# A helical minibinder against a bacterial VOC domain

An aspartate projects from a helix of the target, a bacterial VOC domain-containing protein, with hydrophobic side chains and a short loop nearby. A 74-residue minibinder lays two helices across this site. Every structure and outcome here is computed, and none is measured.

Target sequence: MKISHVAIWTRDLEVMRDFYCTYFHGMANEKYVNERKGFESYFLRLDGETSIELMRRVDITGVPAAGATGYAHIAFDAGSKEAVDNMTARLAASGLTHIDGPRTTGDGYYESVFLDPEGNMIEITC

Starting binder: NPYSKYSPAERAALNQRLARLKVRLSRAYKRWMAARRALKANSTKENRAAVRRLKRRQFKILAQVMDVLTKLSQ

In silico complex, binder last:
Amino acid sequence: MKISHVAIWTRDLEVMRDFYCTYFHGMANEKYVNERKGFESYFLRLDGETSIELMRRVDITGVPAAGATGYAHIAFDAGSKEAVDNMTARLAASGLTHIDGPRTTGDGYYESVFLDPEGNMIEITC
Amino acid sequence: NPYSKYSPAERAALNQRLARLKVRLSRAYKRWMAARRALKANSTKENRAAVRRLKRRQFKILAQVMDVLTKLSQ
């Protein structure tokens, strides 16, 4: 059993596509549009097999809630401590909210934590 | 939000700037993707240089968009 993709509701579909393509080596497919449902999506391939699905629908207007149960974050494997440090510097320089790190966690990962442009938690790890 | 850092007028100005930036971002993205397709079809030094140049432009515009989005979240 493998994870095929993870899906993210977005408020600004193209900004979110551009974010993951620019910083995480994403390659987006052609936009899918269902005009009747007001639904649009992209699938982004990264360096690995798992894809990110970005979705927008006209009725989806909520924002991530602090302290809610459910999906917490997506962790991206940068491959080395140097790559984590380089990515941390690039994301911080772009004005994203920097939550934590880079540091070695109690369970032995070297990681840095940010919010993406729409407030979803992401980790850059090795 | 009654505790937001910016007044309604300031938020309106930020939203107007965001709209203008998103137009520029969309154009930059399309050019960058066209250059990536050209590189995939024909791997030359010129096509690699074009992809790098257009990625830098994309990065610069996107950073401004993300700065405005961060301000609007406050």

That aspartate is the target's D18. Binder helix 1 runs past target D12, V15, D18 and C21, while helix 2 covers target T22 and Y23 and reaches the loop around G95. Swaps are always in the binder, and each variant is compared with the incumbent, the best design so far.

## Helix 1 and the target's aspartates

What do L18K, Y29R and D67L do together? The variant scores above the starting design and becomes the incumbent. Binder L18 has no steady partner, whereas K18 forms a salt bridge with target D12. Y29 lies against target R17, D18 and C21; R29 bridges to D18, though it sits near the like-charged R17. L67 only grazes the target. Pairing with the aspartates plausibly helps, but no swap is isolated.

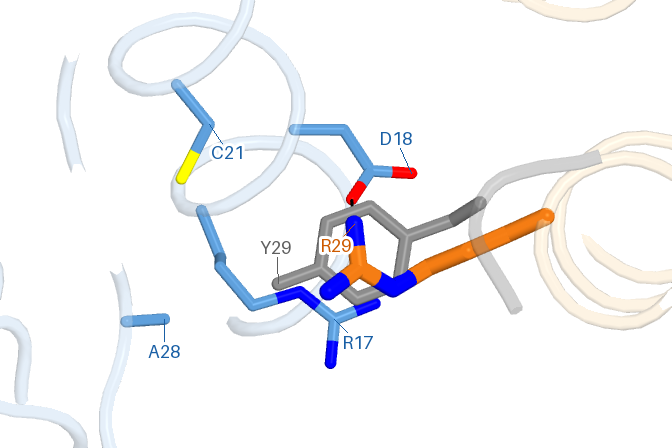
Y29R beside target R17, D18, C21 and A28, with the old side chain gray, the new one orange and target residues blue. The close-ups each come from a single predicted structure, whose polar contacts are dashed; the discussion ignores those that don't recur across predictions.

## Helix 2 along the target helix and loop

How does the binder take V23P, Q58Y and T70S? Predicted binding is weaker. Y58 hydrogen-bonds to target D18, which Q58 hardly reaches, and S70 bonds to target T97. However, binder F59 and L62 lose contact with target Y23 and T22, respectively. Position 23 has no steady partner either way, but proline may strain helix 1.

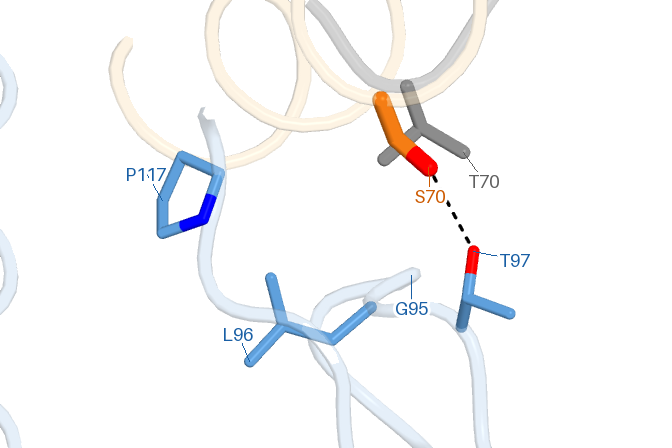
T70S with target G95, L96, T97 and P117.

What comes of K18Y, L62R and L69R? The variant scores far below the incumbent and has no reliable docked model. It gives up the salt bridge from K18 to target D12 and replaces leucines that rest on target D18, T22 and P117. Long, charged arginines may fit poorly in those close quarters.

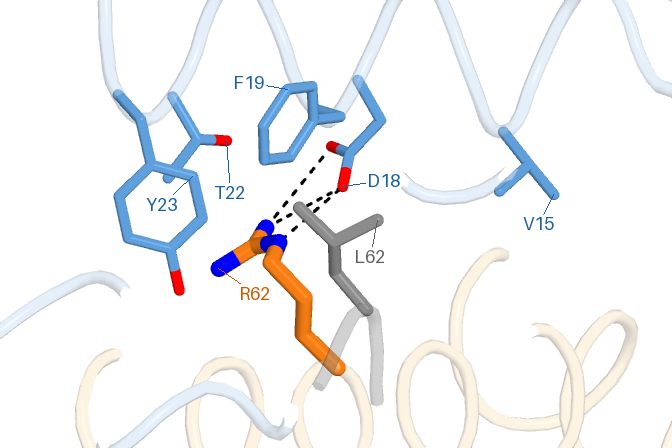
L62R among target V15, D18, F19, T22 and Y23.

Does helix 2 gain from K55Y, F59H and T70K? The combination underperforms in silico. Y55 hydrogen-bonds to target R90 and the backbone of T22, which K55 only brushes. H59 keeps the phenylalanine's partners, target T22 and Y23, and bonds to the latter, while K70 bonds to the target's G95 backbone. These added bonds leave the decline unexplained.

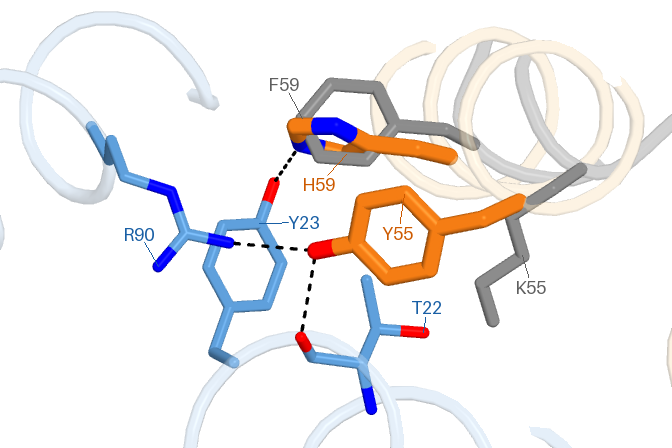
F59H and K55Y near target T22, Y23 and R90.

What about T70Y alone? Predicted binding is far weaker, and the binder cannot be placed with confidence. T70, near the end of helix 2, only skims target G95, L96 and T97. An aromatic ring may be too bulky beside this loop.

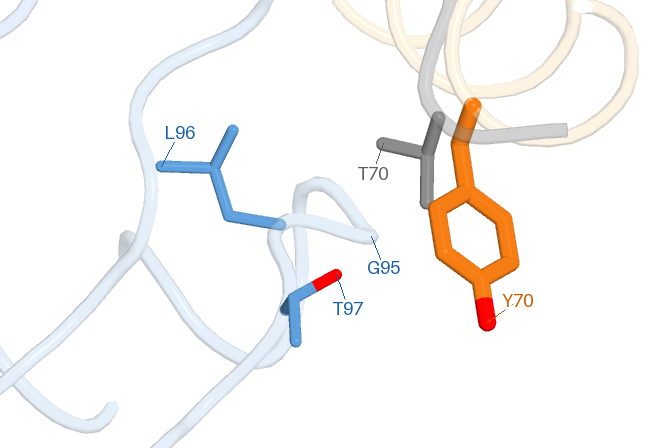
T70Y beside target G95, L96 and T97.

## Both helices across the site

Where do L25F, L67E and L69Q leave the design? It scores below the incumbent. F25 rests on target D18 as the leucine does, and E67 remains marginal. Q69 keeps the contact with target P117, adds V15 and hydrogen-bonds to E118. The binder shifts, however, and R29 loses target R17 and its salt bridge with D18, which may outweigh the gains.

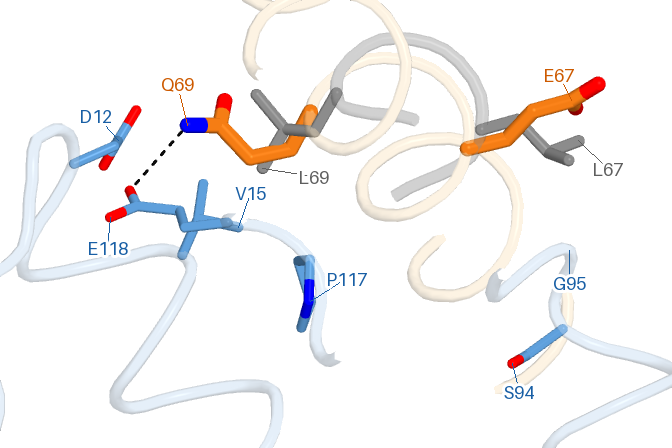
L69Q and L67E with target D12, V15, S94, G95, P117 and E118.

How do K22Q, K55Q and F59K fare? They underperform by a large margin in silico, leaving no trustworthy complex. Glutamine cannot reproduce the salt bridge from binder K22 to target D12, and lysine replaces a ring lying on target T22 and Y23. Either could matter, as could the change at the lightly engaged position 55.

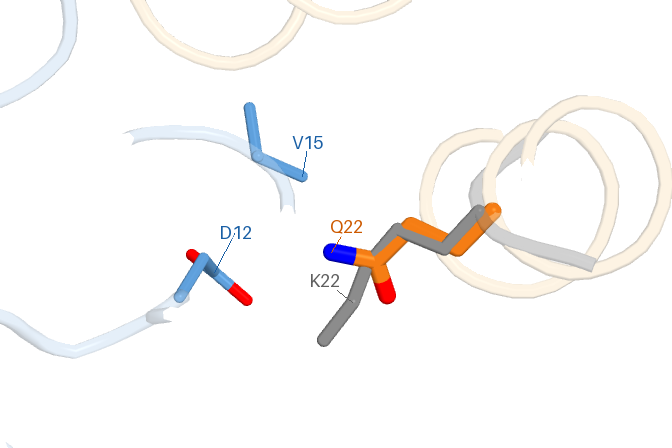
K22Q near target D12 and V15, with the variant laid onto the earlier design's pose.

What does Q58Y do by itself? Predicted binding is weaker. The tyrosine again lies against target D18 and hydrogen-bonds to it, and again binder F59 loses target Y23. With F59 next door, the added ring may disturb the fit of helix 2.

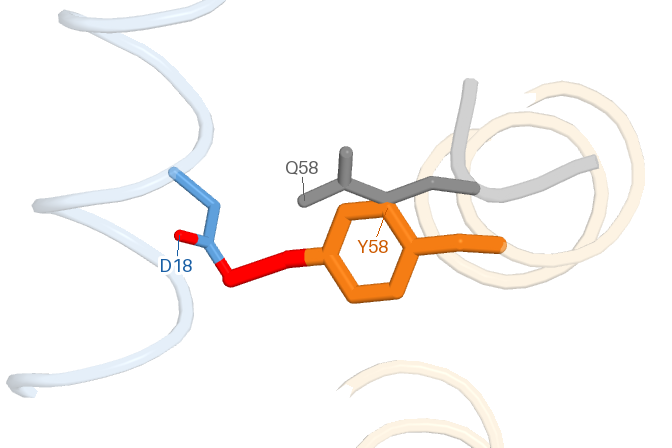
Q58Y beside target D18.

And K22L on helix 1? This variant scores far below the incumbent, with no dependable placement. Leucine could in principle cover target V15 as the lysine does, but it cannot pair with target D12. Because the swap stands alone, it suggests that the positive charge matters here.

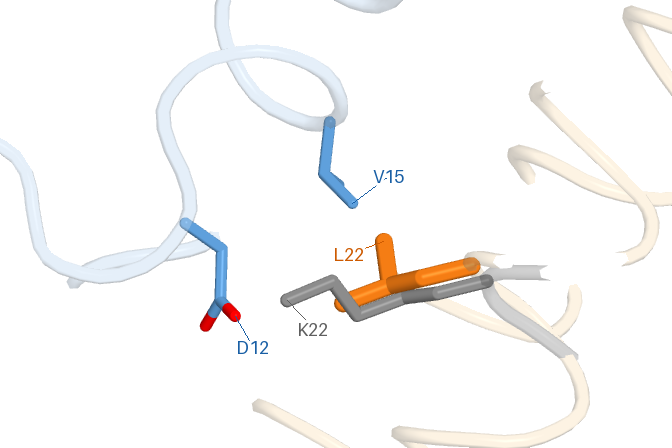
K22L near target D12 and V15, with the variant laid onto the earlier design's pose.

## The hydrophobic face of helix 2

What follows from F59S, L62A and L69M? Predicted binding is much weaker, and the docking is uncertain. Binder F59 and L62 together cover target D18, T22 and Y23, and serine and alanine probably leave much of that surface bare. The effect of methionine near target P117 cannot be separated out.

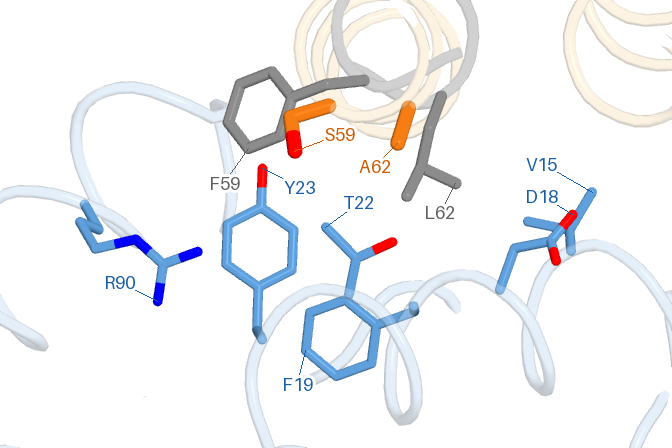
L62A and F59S with target V15, D18, F19, T22, Y23 and R90.

How does the trio M66V, L67N and T70L compare? It scores far below the incumbent and yields no convincing complex. Binder M66 reaches into a hydrophobic patch made of target F19, Y23, L96 and P117, and valine is probably too short to do so. The other swaps alter residues that only skirt the target loop, though they may contribute.

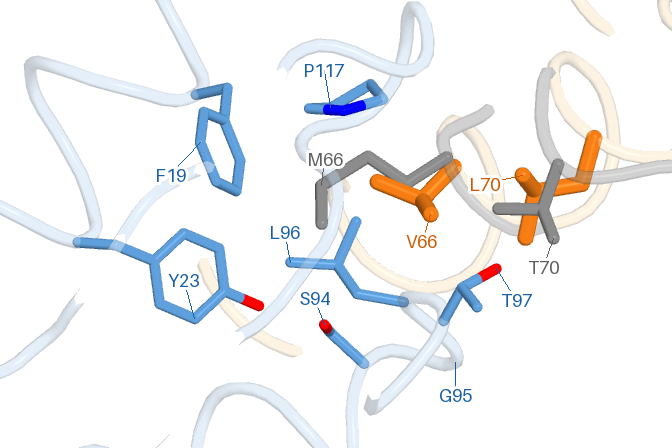
M66V and T70L with target F19, Y23, S94, G95, L96, T97 and P117.

Can M66R stand in for the methionine? It underperforms heavily in silico, with no reliable binding position. Arginine has the length, but would bring a charge among target F19, L96 and P117. The patch appears to need nonpolar character as well as reach.

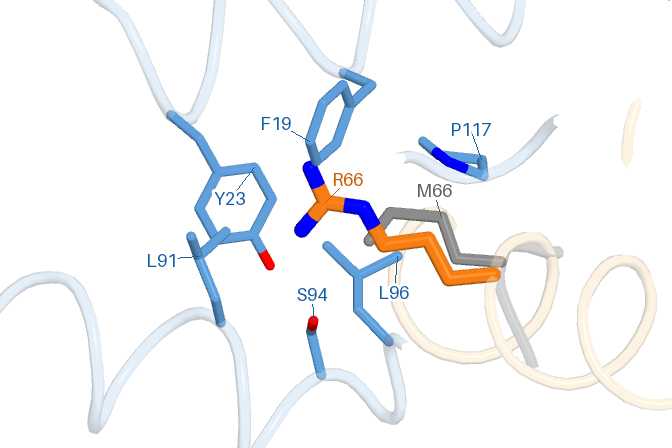
M66R among target F19, Y23, L91, S94, L96 and P117, with the variant laid onto the earlier design's pose.

What does the conservative swap V65L bring? Predicted binding is far weaker, and the model no longer settles on an interface. Binder V65 sits against target V15. Leucine is also hydrophobic but longer, so a tight fit is a possible explanation.

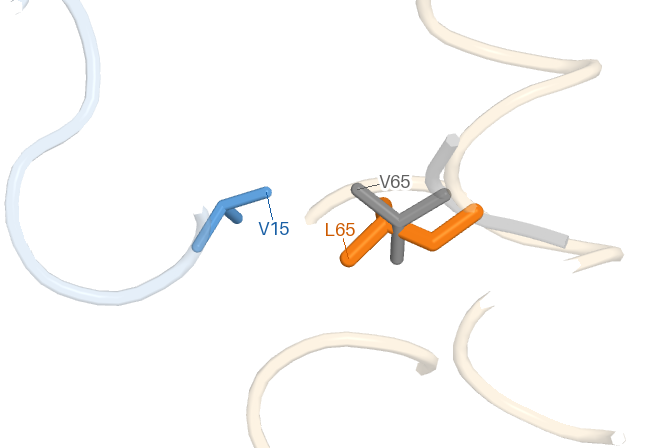
V65L beside target V15.

## The edges of the interface

What happens when K55E reverses a charge on helix 2? The variant scores far below the incumbent, without a credible docked arrangement. K55 makes only glancing contact with target T22, so the contacts do not explain a drop this large.

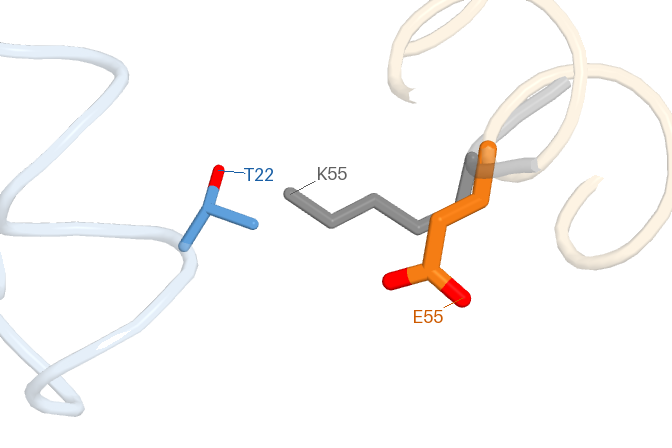
K55E near target T22, with the variant laid onto the earlier design's pose.

How about K18L, R29F and L67E? Predicted binding is weaker. L18 gives up the salt bridge to target D12, and E67 only grazes target S94. F29 lies on target R17, D18 and C21, like the original tyrosine, and binder W32 regains target C21 and T22. The added packing apparently does not make up for the lost charge pairs, though the swaps act together.

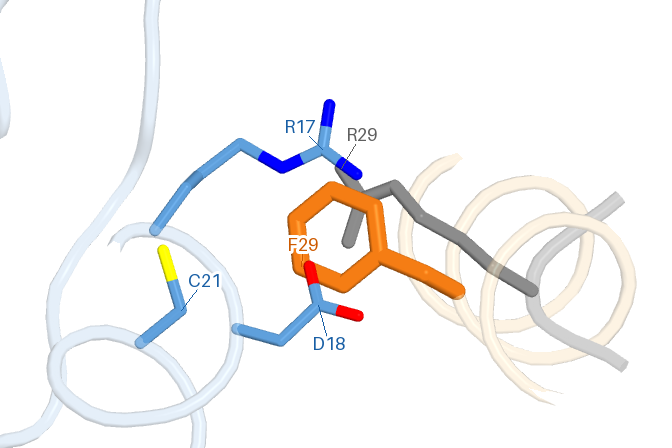
R29F against target R17, D18 and C21.

## Around target D18 and T22

What results from Q58Y, F59M and T70S? The variant outperforms the incumbent in silico and replaces it, carrying all three swaps forward. Y58 now touches and hydrogen-bonds to both target D18 and T22. M59 keeps the phenylalanine's contacts with target T22 and Y23, and S70 makes a backbone hydrogen bond with target P117.

Q58Y scores below the earlier incumbent both alone and alongside V23P and T70S. Flexible methionine may accommodate the neighboring tyrosine better than phenylalanine does, but F59M is never tried alone.

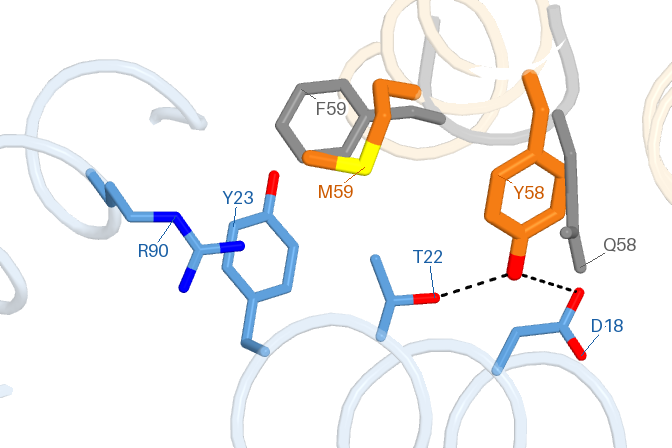
F59M and Q58Y with target D18, T22, Y23 and R90.

What does L62T change in mid-helix 2? Predicted binding is stronger, and this variant becomes the incumbent. Threonine keeps the leucine's contacts with target D18 and T22 and adds a hydrogen bond to T22. Binder Y58 gains target C21 and M66 gains target S94, although the salt bridges from binder K18 and R29 disappear. A compact side chain with a hydroxyl seems to suit this partly polar spot.

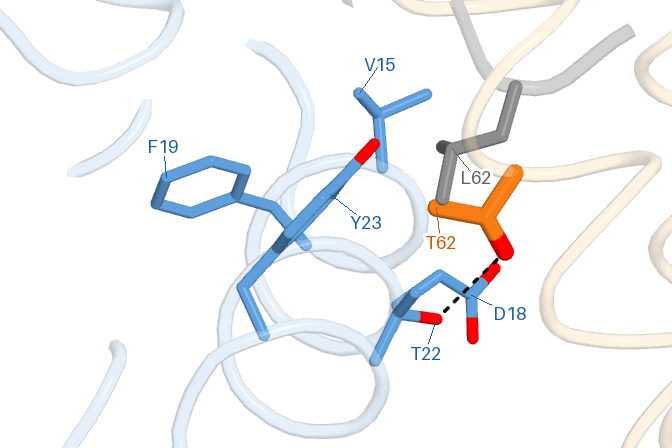
L62T among target V15, D18, F19, T22 and Y23.

How do R29K, R36Q and Y58E perform together? They score far below the incumbent, and no placement is convincing. E58 removes the ring against target C21 and the hydrogen bond to D18, and would probably repel that aspartate. The other swaps alter side chains touching target R17 and M27, so the cause is not isolated.

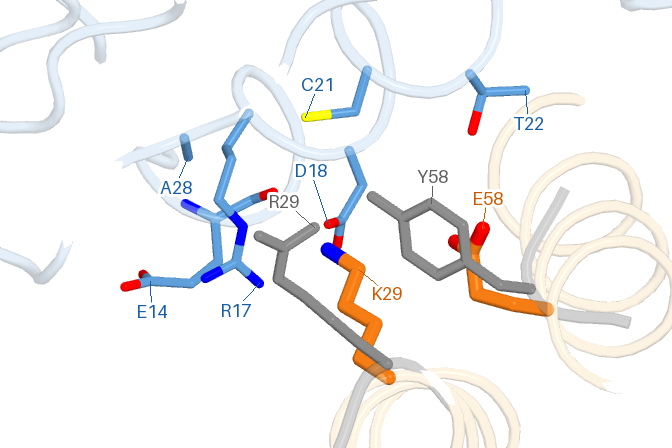
R29K and Y58E with target E14, R17, D18, C21, T22 and A28, with the variant laid onto the earlier design's pose.

And R29M by itself? Predicted binding is far weaker, with the docking unresolved. Binder R29 lies against target R17, so removing its charge might seem helpful, and the contacts do not explain the result. Uncharged tyrosine and phenylalanine both dock in earlier designs; a flat side-chain end, which they share with arginine, may be useful here.

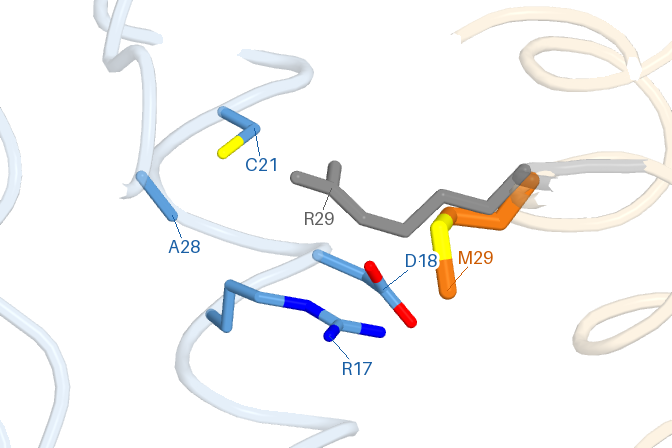
R29M near target R17, D18, C21 and A28, with the variant laid onto the earlier design's pose.

## What the target asks of a binder

The best design overall carries L18K, Y29R, Q58Y, F59M, L62T, D67L and T70S. It scores far above the start, and its predicted interface is confident.

Final binder: NPYSKYSPAERAALNQRKARLKVRLSRARKRWMAARRALKANSTKENRAAVRRLKRRYMKITAQVMLVLSKLSQ

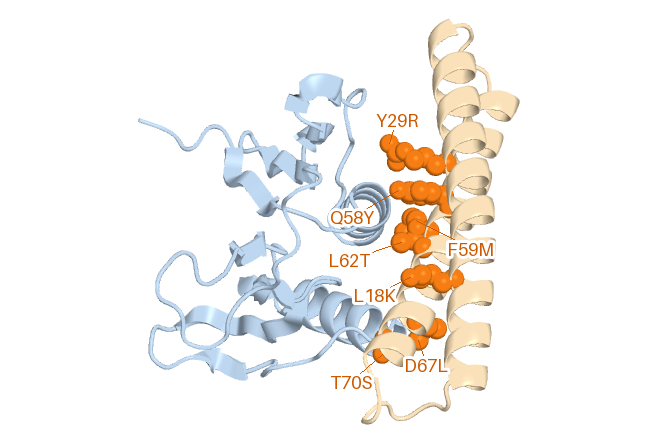
The whole final complex, with the target pale blue, the binder pale orange and side chains that differ from the start as orange spheres.

On helix 1, the predictions favor lysine at binder position 22, pairing with target D12 and touching V15, and arginine over methionine at 29, against target R17.

On helix 2, they favor a long nonpolar side chain at 66, where methionine meets target F19, L96 and P117. Threonine at 62 touches target D18 and hydrogen-bonds to T22. Tyrosine at 58 bonds to D18, but is favored only in company with M59 and S70. Valine at 65 and a small residue at 70, beside the target loop, appear to fit the available space.

The predictions argue against leucine at 22 or 65, glutamate at 55, arginine at 66 and tyrosine at 70. They also discourage extra hydrogen bonds that come at the expense of neighboring contacts, so each swap is best judged together with the residues around it.